# Designing an antibody Fv against a TusA family sulfurtransferase

This site asks a binder to cover greasy and charged surface together. The target, a TusA family sulfurtransferase from the TACK group, presents helical leucine, methionine and tyrosine side chains beside glutamate, lysine and arginine. Burying the first group is generally favorable, while burying the second is costly without polar partners.

Target sequence: MDVKRLPNGEYLLDLKGTVCPYPVLYTKMTLEKLKAGEILQVVIDNPPSLETVPASVKASGNEVLEIREIEPAVWIIRIRRR

Starting Fv: VH: EVQLEQSGAELMKPGASVKISCKATGYTFTDFLMEWIKQRPGHSLEWIGEIDPENGDSYYNEKVKGKVTFTADASSNTAYMQLSSLTSEDSAVYYCARSYLGTSYWGQGTTLTVSS VL: DIELTQSPATLSVTPGDSVSLSCRASQSIDYDLHWYQQKSHESPRLLIKYTLILMSGIPSRFSGSGSGTDFTLSINSVETEDFGVYFCQQPHGPLLTFGGGTKLDIK

A model of the two together, with the target as the first chain:
Amino acid sequence: MDVKRLPNGEYLLDLKGTVCPYPVLYTKMTLEKLKAGEILQVVIDNPPSLETVPASVKASGNEVLEIREIEPAVWIIRIRRR
Amino acid sequence: EVQLEQSGAELMKPGASVKISCKATGYTFTDFLMEWIKQRPGHSLEWIGEIDPENGDSYYNEKVKGKVTFTADASSNTAYMQLSSLTSEDSAVYYCARSYLGTSYWGQGTTLTVSS
Amino acid sequence: DIELTQSPATLSVTPGDSVSLSCRASQSIDYDLHWYQQKSHESPRLLIKYTLILMSGIPSRFSGSGSGTDFTLSINSVETEDFGVYFCQQPHGPLLTFGGGTKLDIK
Repeated sequence: MDVKRLPNGEYLLDLKGTVCPYPVLYTKMTLEKLKAGEILQVVIDNPPSLETVPASVKASGNEVLEIREIEPAVWIIRIRRR
Repeated sequence: EVQLEQSGAELMKPGASVKISCKATGYTFTDFLMEWIKQRPGHSLEWIGEIDPENGDSYYNEKVKGKVTFTADASSNTAYMQLSSLTSEDSAVYYCARSYLGTSYWGQGTTLTVSS
Repeated sequence: DIELTQSPATLSVTPGDSVSLSCRASQSIDYDLHWYQQKSHESPRLLIKYTLILMSGIPSRFSGSGSGTDFTLSINSVETEDFGVYFCQQPHGPLLTFGGGTKLDIK
């Protein structure tokens, strides 16, 4: 899974089409590549990931800034790396 | 590329103190915890503890409290581990390792031999 | 402390054999288990993160499986460079712990 840098300086990880447990695992691995304070946007289309991804990244000390539906059944989760 | 370069082998007498260094390059030193791990010959890896290089906060395995002290110097990107009151039980290879959600990059190891 | 128990302690094989190495955790750690390879006189090398994710540059003959308390590292068709000691490690608890290791030896 490749992460892309957005024009606003945040990072994007597109996880559409992935199912548990991979959305959580890829999100955690991608956060390792970022600097403290940087923001990762994670795109998911797997409804259980709306609970599992935020719960897991908070448990690791990261901050969930926003969860937003961007298209029907497609969500973005914005995370600040600790 | 991330590199952790440790100081060289040490031969010490019982009762002495030693300071092992770990210089980090290839990443922002203060963004990751630094772990210290001990490996005695023929034994598994043993976690000693960790330091946050940003503020110096340290957390030690209870088994080594009073034996080990961590410090970090952000200006030189170097973490340090000091061992005091050395005994033969301290003879081991010591590793530093960069950590975020587990250890990902390891130093080359520093061999400590404590011998009369 | 979360204890990790690796078995077997030693596994003797001929190149070309396929093997499985076990790591069991004393409590559920979800997928929070990493696998390392250590060759003589070298530092540990990370093979797999989070049970399932093969690190870049690691041959595809390595794979991981399991979850919760029971984890397996599999090597399909062992090559001569694969001999060494394999450790599991967990970052789930506040104390990082390692398994006792499995030595993979040539038969």

All structures and outcomes here are model predictions, untested by experiment. HC and LC mark the binder's heavy and light chains, numbered sequentially along each; residues without a chain label belong to the target. Each round modifies the baseline, the best design so far.

## CDR-H1, CDR-H3 and the light-chain loops

Round 1 makes HC Asp31→Ser/Phe32→Lys and LC Asp32→Asn/Leu52→Glu, and predicted binding is greatly reduced. No reliable pose emerges. In the baseline, LC Asp32 forms a salt bridge with Lys28, and LC Leu52 rests on Pro21, Tyr22 and Leu25. Neutralizing the first and charging the second could both hurt.

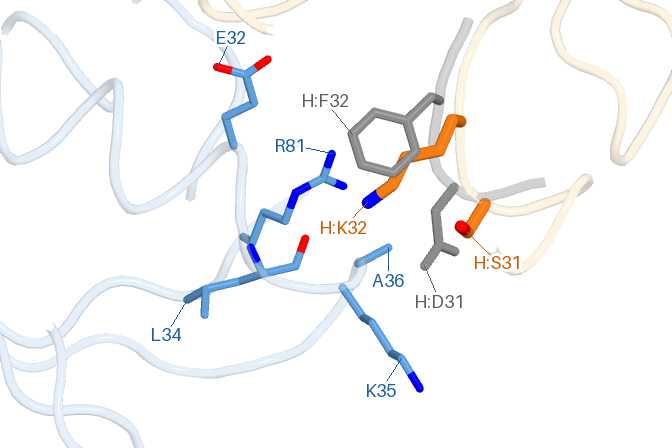
HC Phe32→Lys/Asp31→Ser overlaid on the earlier pose near Glu32, Lys35 and Arg81, with old side chains gray, new ones orange and target residues blue. Only one of the repeated predictions is pictured each time, with dashes for its possible hydrogen bonds; some don't hold up in repeat predictions, and the text doesn't count them.

With HC Phe32→Gln/Leu101→Tyr and LC Tyr31→Phe/Asp32→Gln in round 2, predicted binding is sharply reduced. The placement is again uncertain. Both HC positions only graze the target in the baseline, so losing the charge that pairs with Lys28 is a plausible cause.

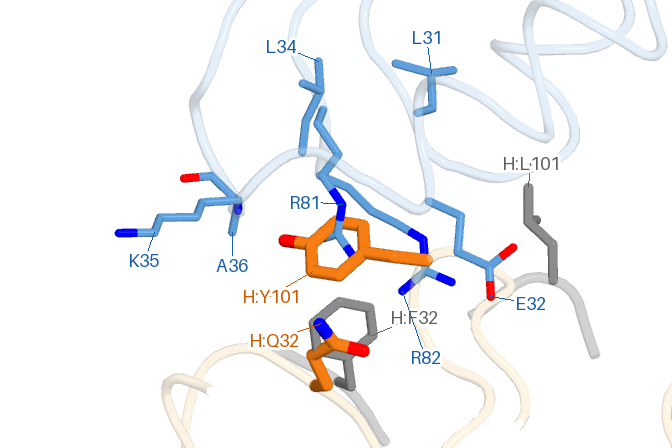
HC Leu101→Tyr/Phe32→Gln overlaid on the earlier pose near Glu32, Leu34 and Arg81.

Round 3 brings HC Phe29→Val/Tyr100→Gly and LC Leu95→Thr. Predicted binding is improved, and all three carry forward. HC Tyr100 gives up packing on Leu31, Glu32, Arg81 and Arg82 and a hydrogen bond to Asn62, while the other two positions make no lasting contact before or after. HC Asp31 gains a salt bridge with Lys35. Removing the bulky ring may let CDR-H1 settle better, though no change is tested alone.

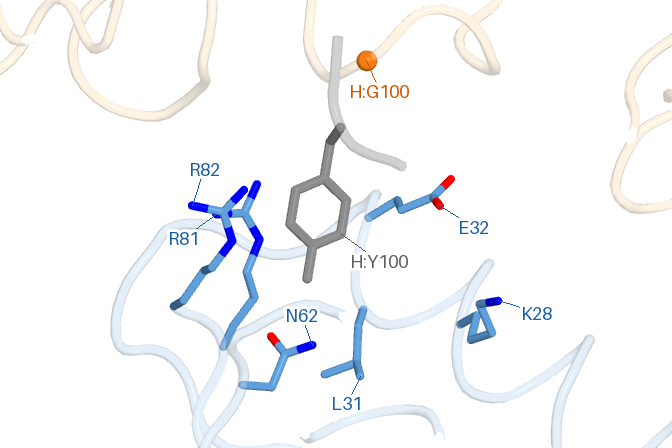
HC Tyr100→Gly beside Leu31, Glu32, Asn62, Arg81 and Arg82.

## CDR-L2 and the charged contacts

HC Asp31→Ala/Leu33→Phe and LC Asp32→Leu/Tyr50→Asn, in round 4, leave predicted binding much reduced. The model finds no dependable pose. The acidic partners of Lys35 and Lys28 are gone, as is the LC Tyr50 ring, which lies across Leu25, Lys28, Met29 and Glu32 in the baseline.

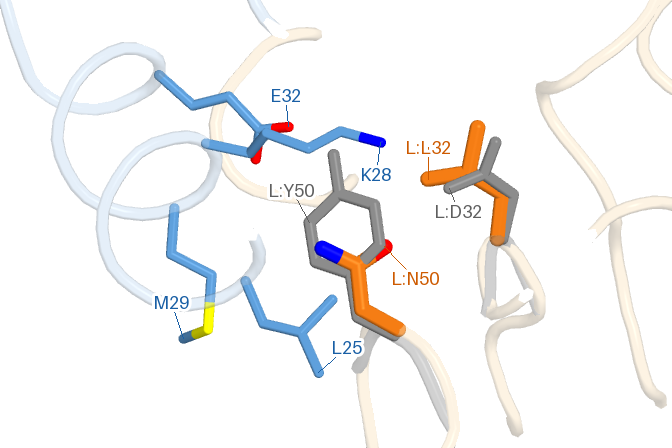
LC Tyr50→Asn/Asp32→Leu overlaid on the earlier pose near Leu25, Lys28, Met29 and Glu32.

Round 5 tries HC Leu33→Phe and LC Tyr50→Phe/Leu52→Ile, and predicted binding is greatly reduced. LC Phe50 keeps the packing but lacks the hydroxyl that hydrogen-bonds to Glu32. LC Ile52 loses Pro21, and HC Phe33 makes no stable contact. Covering a carboxylate without donating to it may be costly.

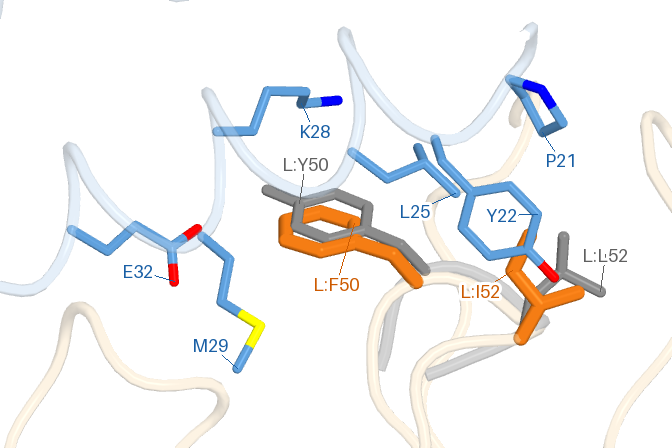
LC Tyr50→Phe/Leu52→Ile against Pro21, Leu25, Met29 and Glu32.

After HC Asp31→Glu/Phe32→Val and LC Tyr31→Phe/Lys49→Asn in round 6, predicted binding is strongly reduced. HC Glu31 still pairs with Lys35, and LC Phe31 still covers Pro21 and Leu25. However, the smaller HC Val32 no longer reaches Lys33 and Leu34, and the framework position LC 49 loses its salt bridge with Glu32.

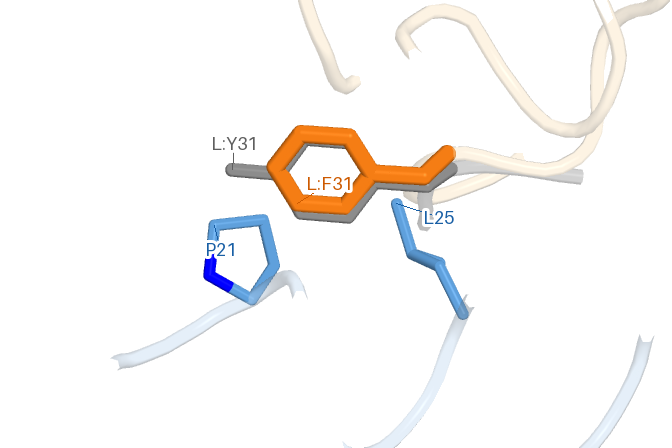
LC Tyr31→Phe beside Pro21 and Leu25.

Round 7 combines HC Asp31→Val/Phe32→Met with LC Tyr50→Asp/Leu52→Val. Predicted binding is greatly reduced, and the pose is unresolved. In the baseline geometry, LC Asp50 would put an acid near Glu32 in place of a hydrogen-bond donor, and HC Val31 could not neutralize Lys35.

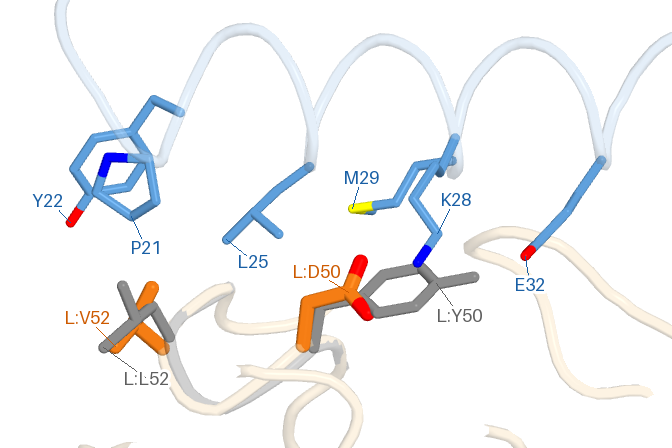
LC Tyr50→Asp/Leu52→Val overlaid on the earlier pose near Tyr22, Leu25 and Glu32.

## The helical face and its edges

For HC Glu54→Gly/Leu101→Ser and LC Asp30→Glu/Ile53→Phe in round 8, predicted binding is improved, making this the baseline. LC Phe53 covers Tyr22, Leu25, Tyr26 and Met29 as isoleucine did, perhaps more fully. HC Ser101 brushes Glu32, and the other two changes stay out of contact.

Elsewhere, HC Asp31 adds backbone hydrogen bonds involving Ala36 and Arg81, and HC Glu50 pairs with Arg82, while LC Leu52 leaves Pro21 and Leu25. The gain may reflect this wider reseating as much as the new ring.

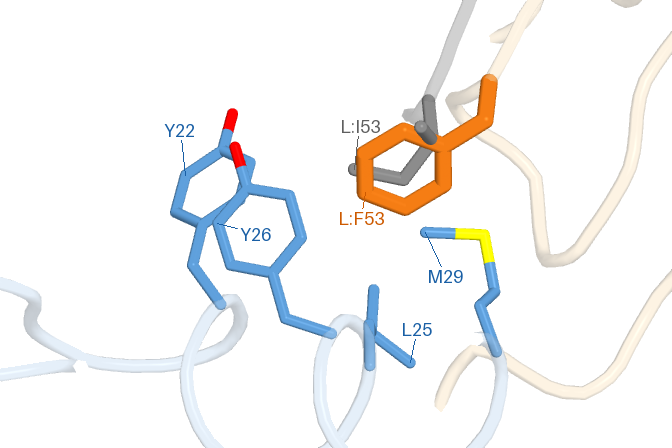
LC Ile53→Phe against Tyr22, Leu25, Tyr26 and Met29.

Round 9 makes HC Ser101→Val and LC Asp32→Gln/Tyr50→Val, and predicted binding is sharply reduced. No convincing pose remains. Glutamine cannot form a salt bridge with Lys28, and valine offers neither tyrosine's broad face nor its hydrogen bond to Glu32.

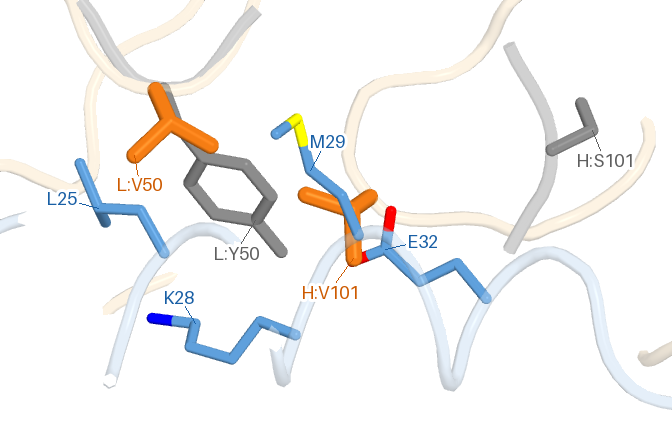
LC Tyr50→Val and HC Ser101→Val overlaid on the earlier pose near Lys28, Met29 and Glu32.

HC Gly100→Lys and LC Tyr31→Glu/Phe53→Tyr follow in round 10, with predicted binding greatly reduced. LC Tyr53 keeps only Met29, LC Glu31 loses Leu25, and HC Lys100 finds no steady partner. The salt bridge from HC Asp31 to Lys35 also breaks. Added polarity appears to suit the hydrophobic patch poorly.

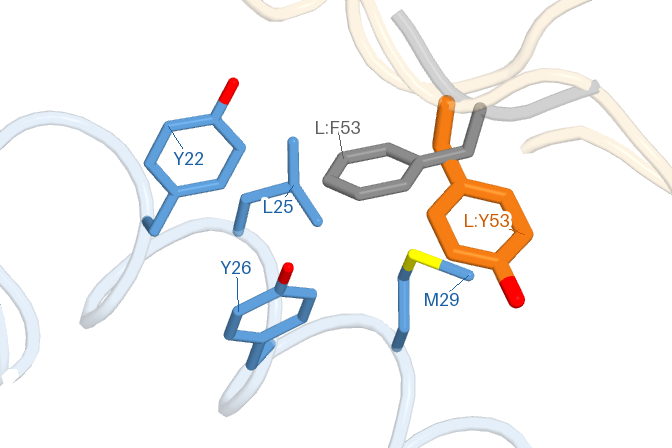
LC Phe53→Tyr near Tyr22, Leu25, Tyr26 and Met29.

Round 11 introduces HC Asp31→Tyr/Phe32→Gln and LC Tyr31→Trp/Phe53→Met. Predicted binding is much reduced. LC Met53 preserves its position's contacts, but LC Trp31 loses Leu25. HC Tyr31 touches Lys35 without the former salt bridge or backbone hydrogen bonds, and HC Gln32 only skims the surface, suggesting a loosened CDR-H1.

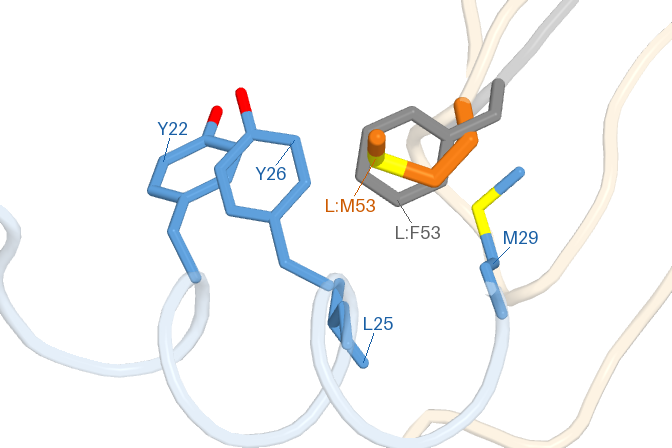
LC Phe53→Met against Tyr22, Leu25, Tyr26 and Met29.

## Around target Glu32

With HC Phe32→Tyr/Gly100→Asp and LC Lys49→Glu/Tyr50→Phe in round 12, predicted binding is greatly reduced. Glu32 loses its salt bridge and hydrogen bond from the light chain and gains an acidic neighbor in HC Asp100, probably an unfavorable combination. HC Tyr32 trades packing for a hydrogen bond to the Lys33 backbone.

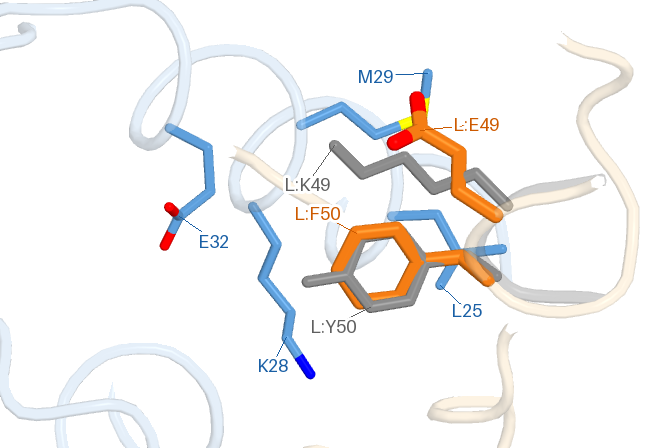
LC Tyr50→Phe/Lys49→Glu near Lys28, Met29 and Glu32.

Round 13 applies HC Leu33→Lys/Ser101→Asp and LC Lys49→Ile/Leu52→Asp, and predicted binding is reduced. HC Leu33 packs on Arg82 in the baseline; lysine brings a like charge there, and the HC Glu50 salt bridge disappears, plausibly through repulsion. LC Ile49 exchanges the Glu32 pairing for packing on Met29, and both new aspartates make only glancing contact.

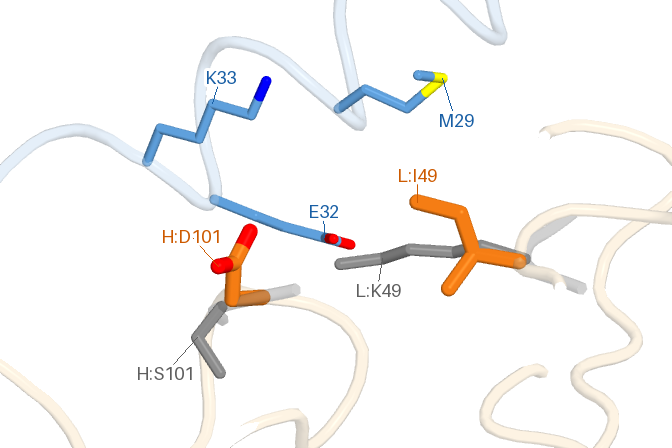
HC Ser101→Asp and LC Lys49→Ile near Met29, Glu32 and Lys33.

## CDR-L1 and the hydrophobic patch

LC Tyr31→Asp/Asp32→Trp/Phe53→Tyr, in round 14, leaves predicted binding strongly reduced. The pose cannot be trusted. On the baseline structure, these changes put a charge by nonpolar Pro21 and Leu25 and a bulky ring where Lys28 meets an acid, reversing the chemical match.

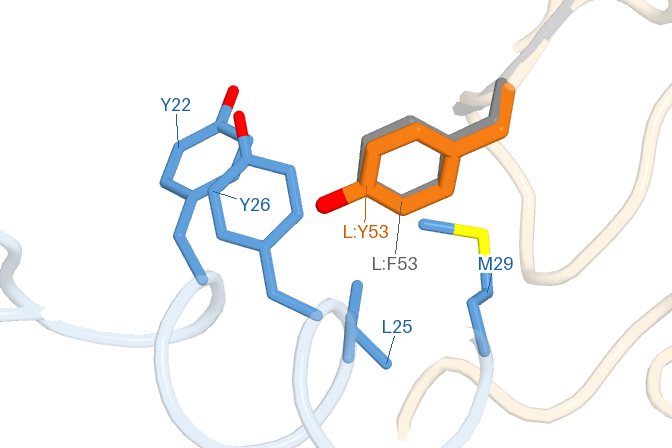
LC Phe53→Tyr overlaid on the earlier pose near Tyr22, Tyr26 and Met29.

Round 15 makes HC Asp31→Phe and LC Tyr31→Gln/Phe53→Leu. Predicted binding is greatly reduced. LC Leu53 holds the patch, and LC Leu52 regains Leu25 as LC Gln31 loses it. HC Phe31 retains the backbone bond to Ala36, but the salt bridges to Lys35 and Arg82 vanish, which may explain the drop.

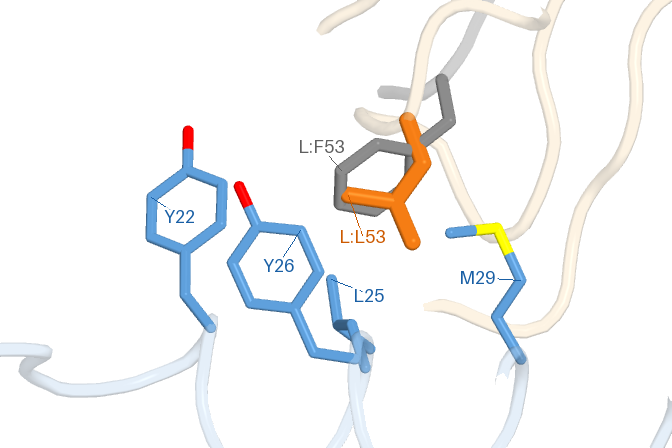
LC Phe53→Leu against Tyr22, Leu25, Tyr26 and Met29.

For LC Tyr31→Asn/Asp32→His/Phe53→Val in round 16, predicted binding is sharply reduced. No credible placement is found. Two aromatic contacts with the helix give way to small side chains, and Lys28 again lacks its acidic partner.

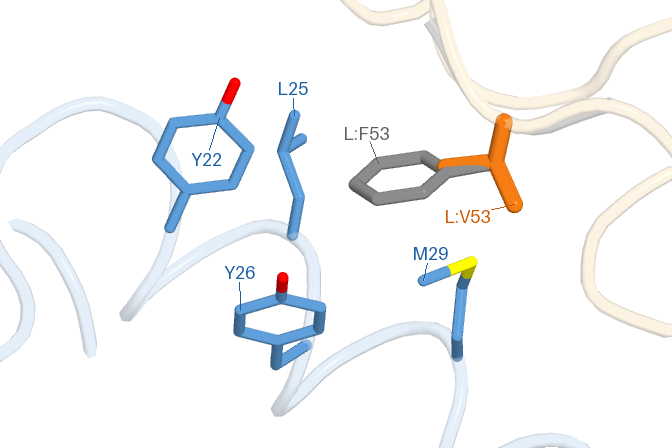
LC Phe53→Val overlaid on the earlier pose near Tyr22, Leu25 and Met29.

## The heavy chain at target Arg82

Round 17 tests HC Leu33→Gln/Glu50→Asp/Gly100→Ser and LC Lys49→Glu. Predicted binding is essentially unchanged, so the baseline stays. The shorter HC Asp50 hardly reaches Arg82, but HC Gln33 hydrogen-bonds to it and HC Asp52 supplies a replacement salt bridge. LC Glu49 packs on Met29 despite its like charge near Glu32. Either the original Glu32 salt bridge matters little or the new contacts offset its loss.

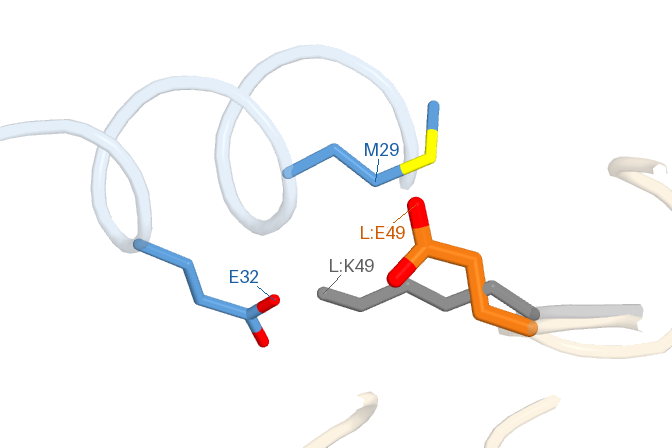
LC Lys49→Glu beside Met29 and Glu32.

## What the predictions favor

The best design comes from round 8 and carries HC Phe29→Val/Glu54→Gly/Tyr100→Gly/Leu101→Ser and LC Asp30→Glu/Ile53→Phe/Leu95→Thr. Its predicted binding is greatly improved over the start, with a confidently modelled interface.

Best design: VH: EVQLEQSGAELMKPGASVKISCKATGYTVTDFLMEWIKQRPGHSLEWIGEIDPGNGDSYYNEKVKGKVTFTADASSNTAYMQLSSLTSEDSAVYYCARSGSGTSYWGQGTTLTVSS VL: DIELTQSPATLSVTPGDSVSLSCRASQSIEYDLHWYQQKSHESPRLLIKYTLFLMSGIPSRFSGSGSGTDFTLSINSVETEDFGVYFCQQPHGPTLTFGGGTKLDIK

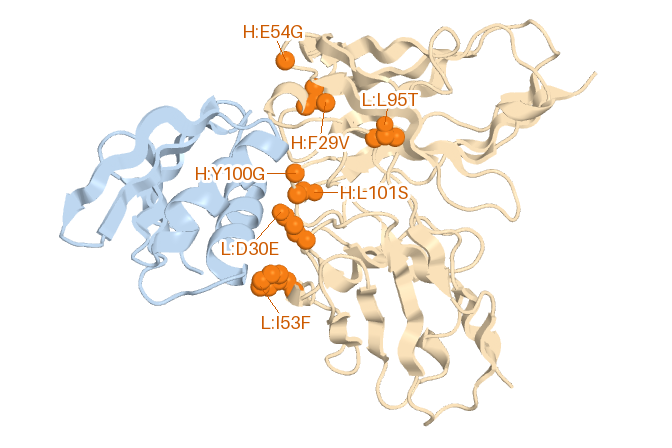
The final complex, with the target pale blue, the binder pale orange and side chains differing from the start as orange spheres.

Because changes always come in groups, preferences at single positions are inferences. On the helix, the predictions favor aromatic cover: LC Tyr31 over Pro21 and Leu25, LC Phe53 over Tyr22, Leu25, Tyr26 and Met29, and LC Tyr50 with its hydroxyl available to Glu32. HC Phe32 adds packing on Lys33 and Leu34.

The basic residues want acidic partners: LC Asp32 for Lys28, HC Asp31 for Lys35, and a CDR-H2 carboxylate for Arg82. Every variant replacing LC Asp32 loses a reliable pose, whereas LC Lys49 can be replaced in at least one setting.

The predictions also favor small residues at HC 100 and 101. They argue against polar substitutions over the hydrophobic patch, a positive charge beside Arg82, and removing the hydroxyl of LC Tyr50.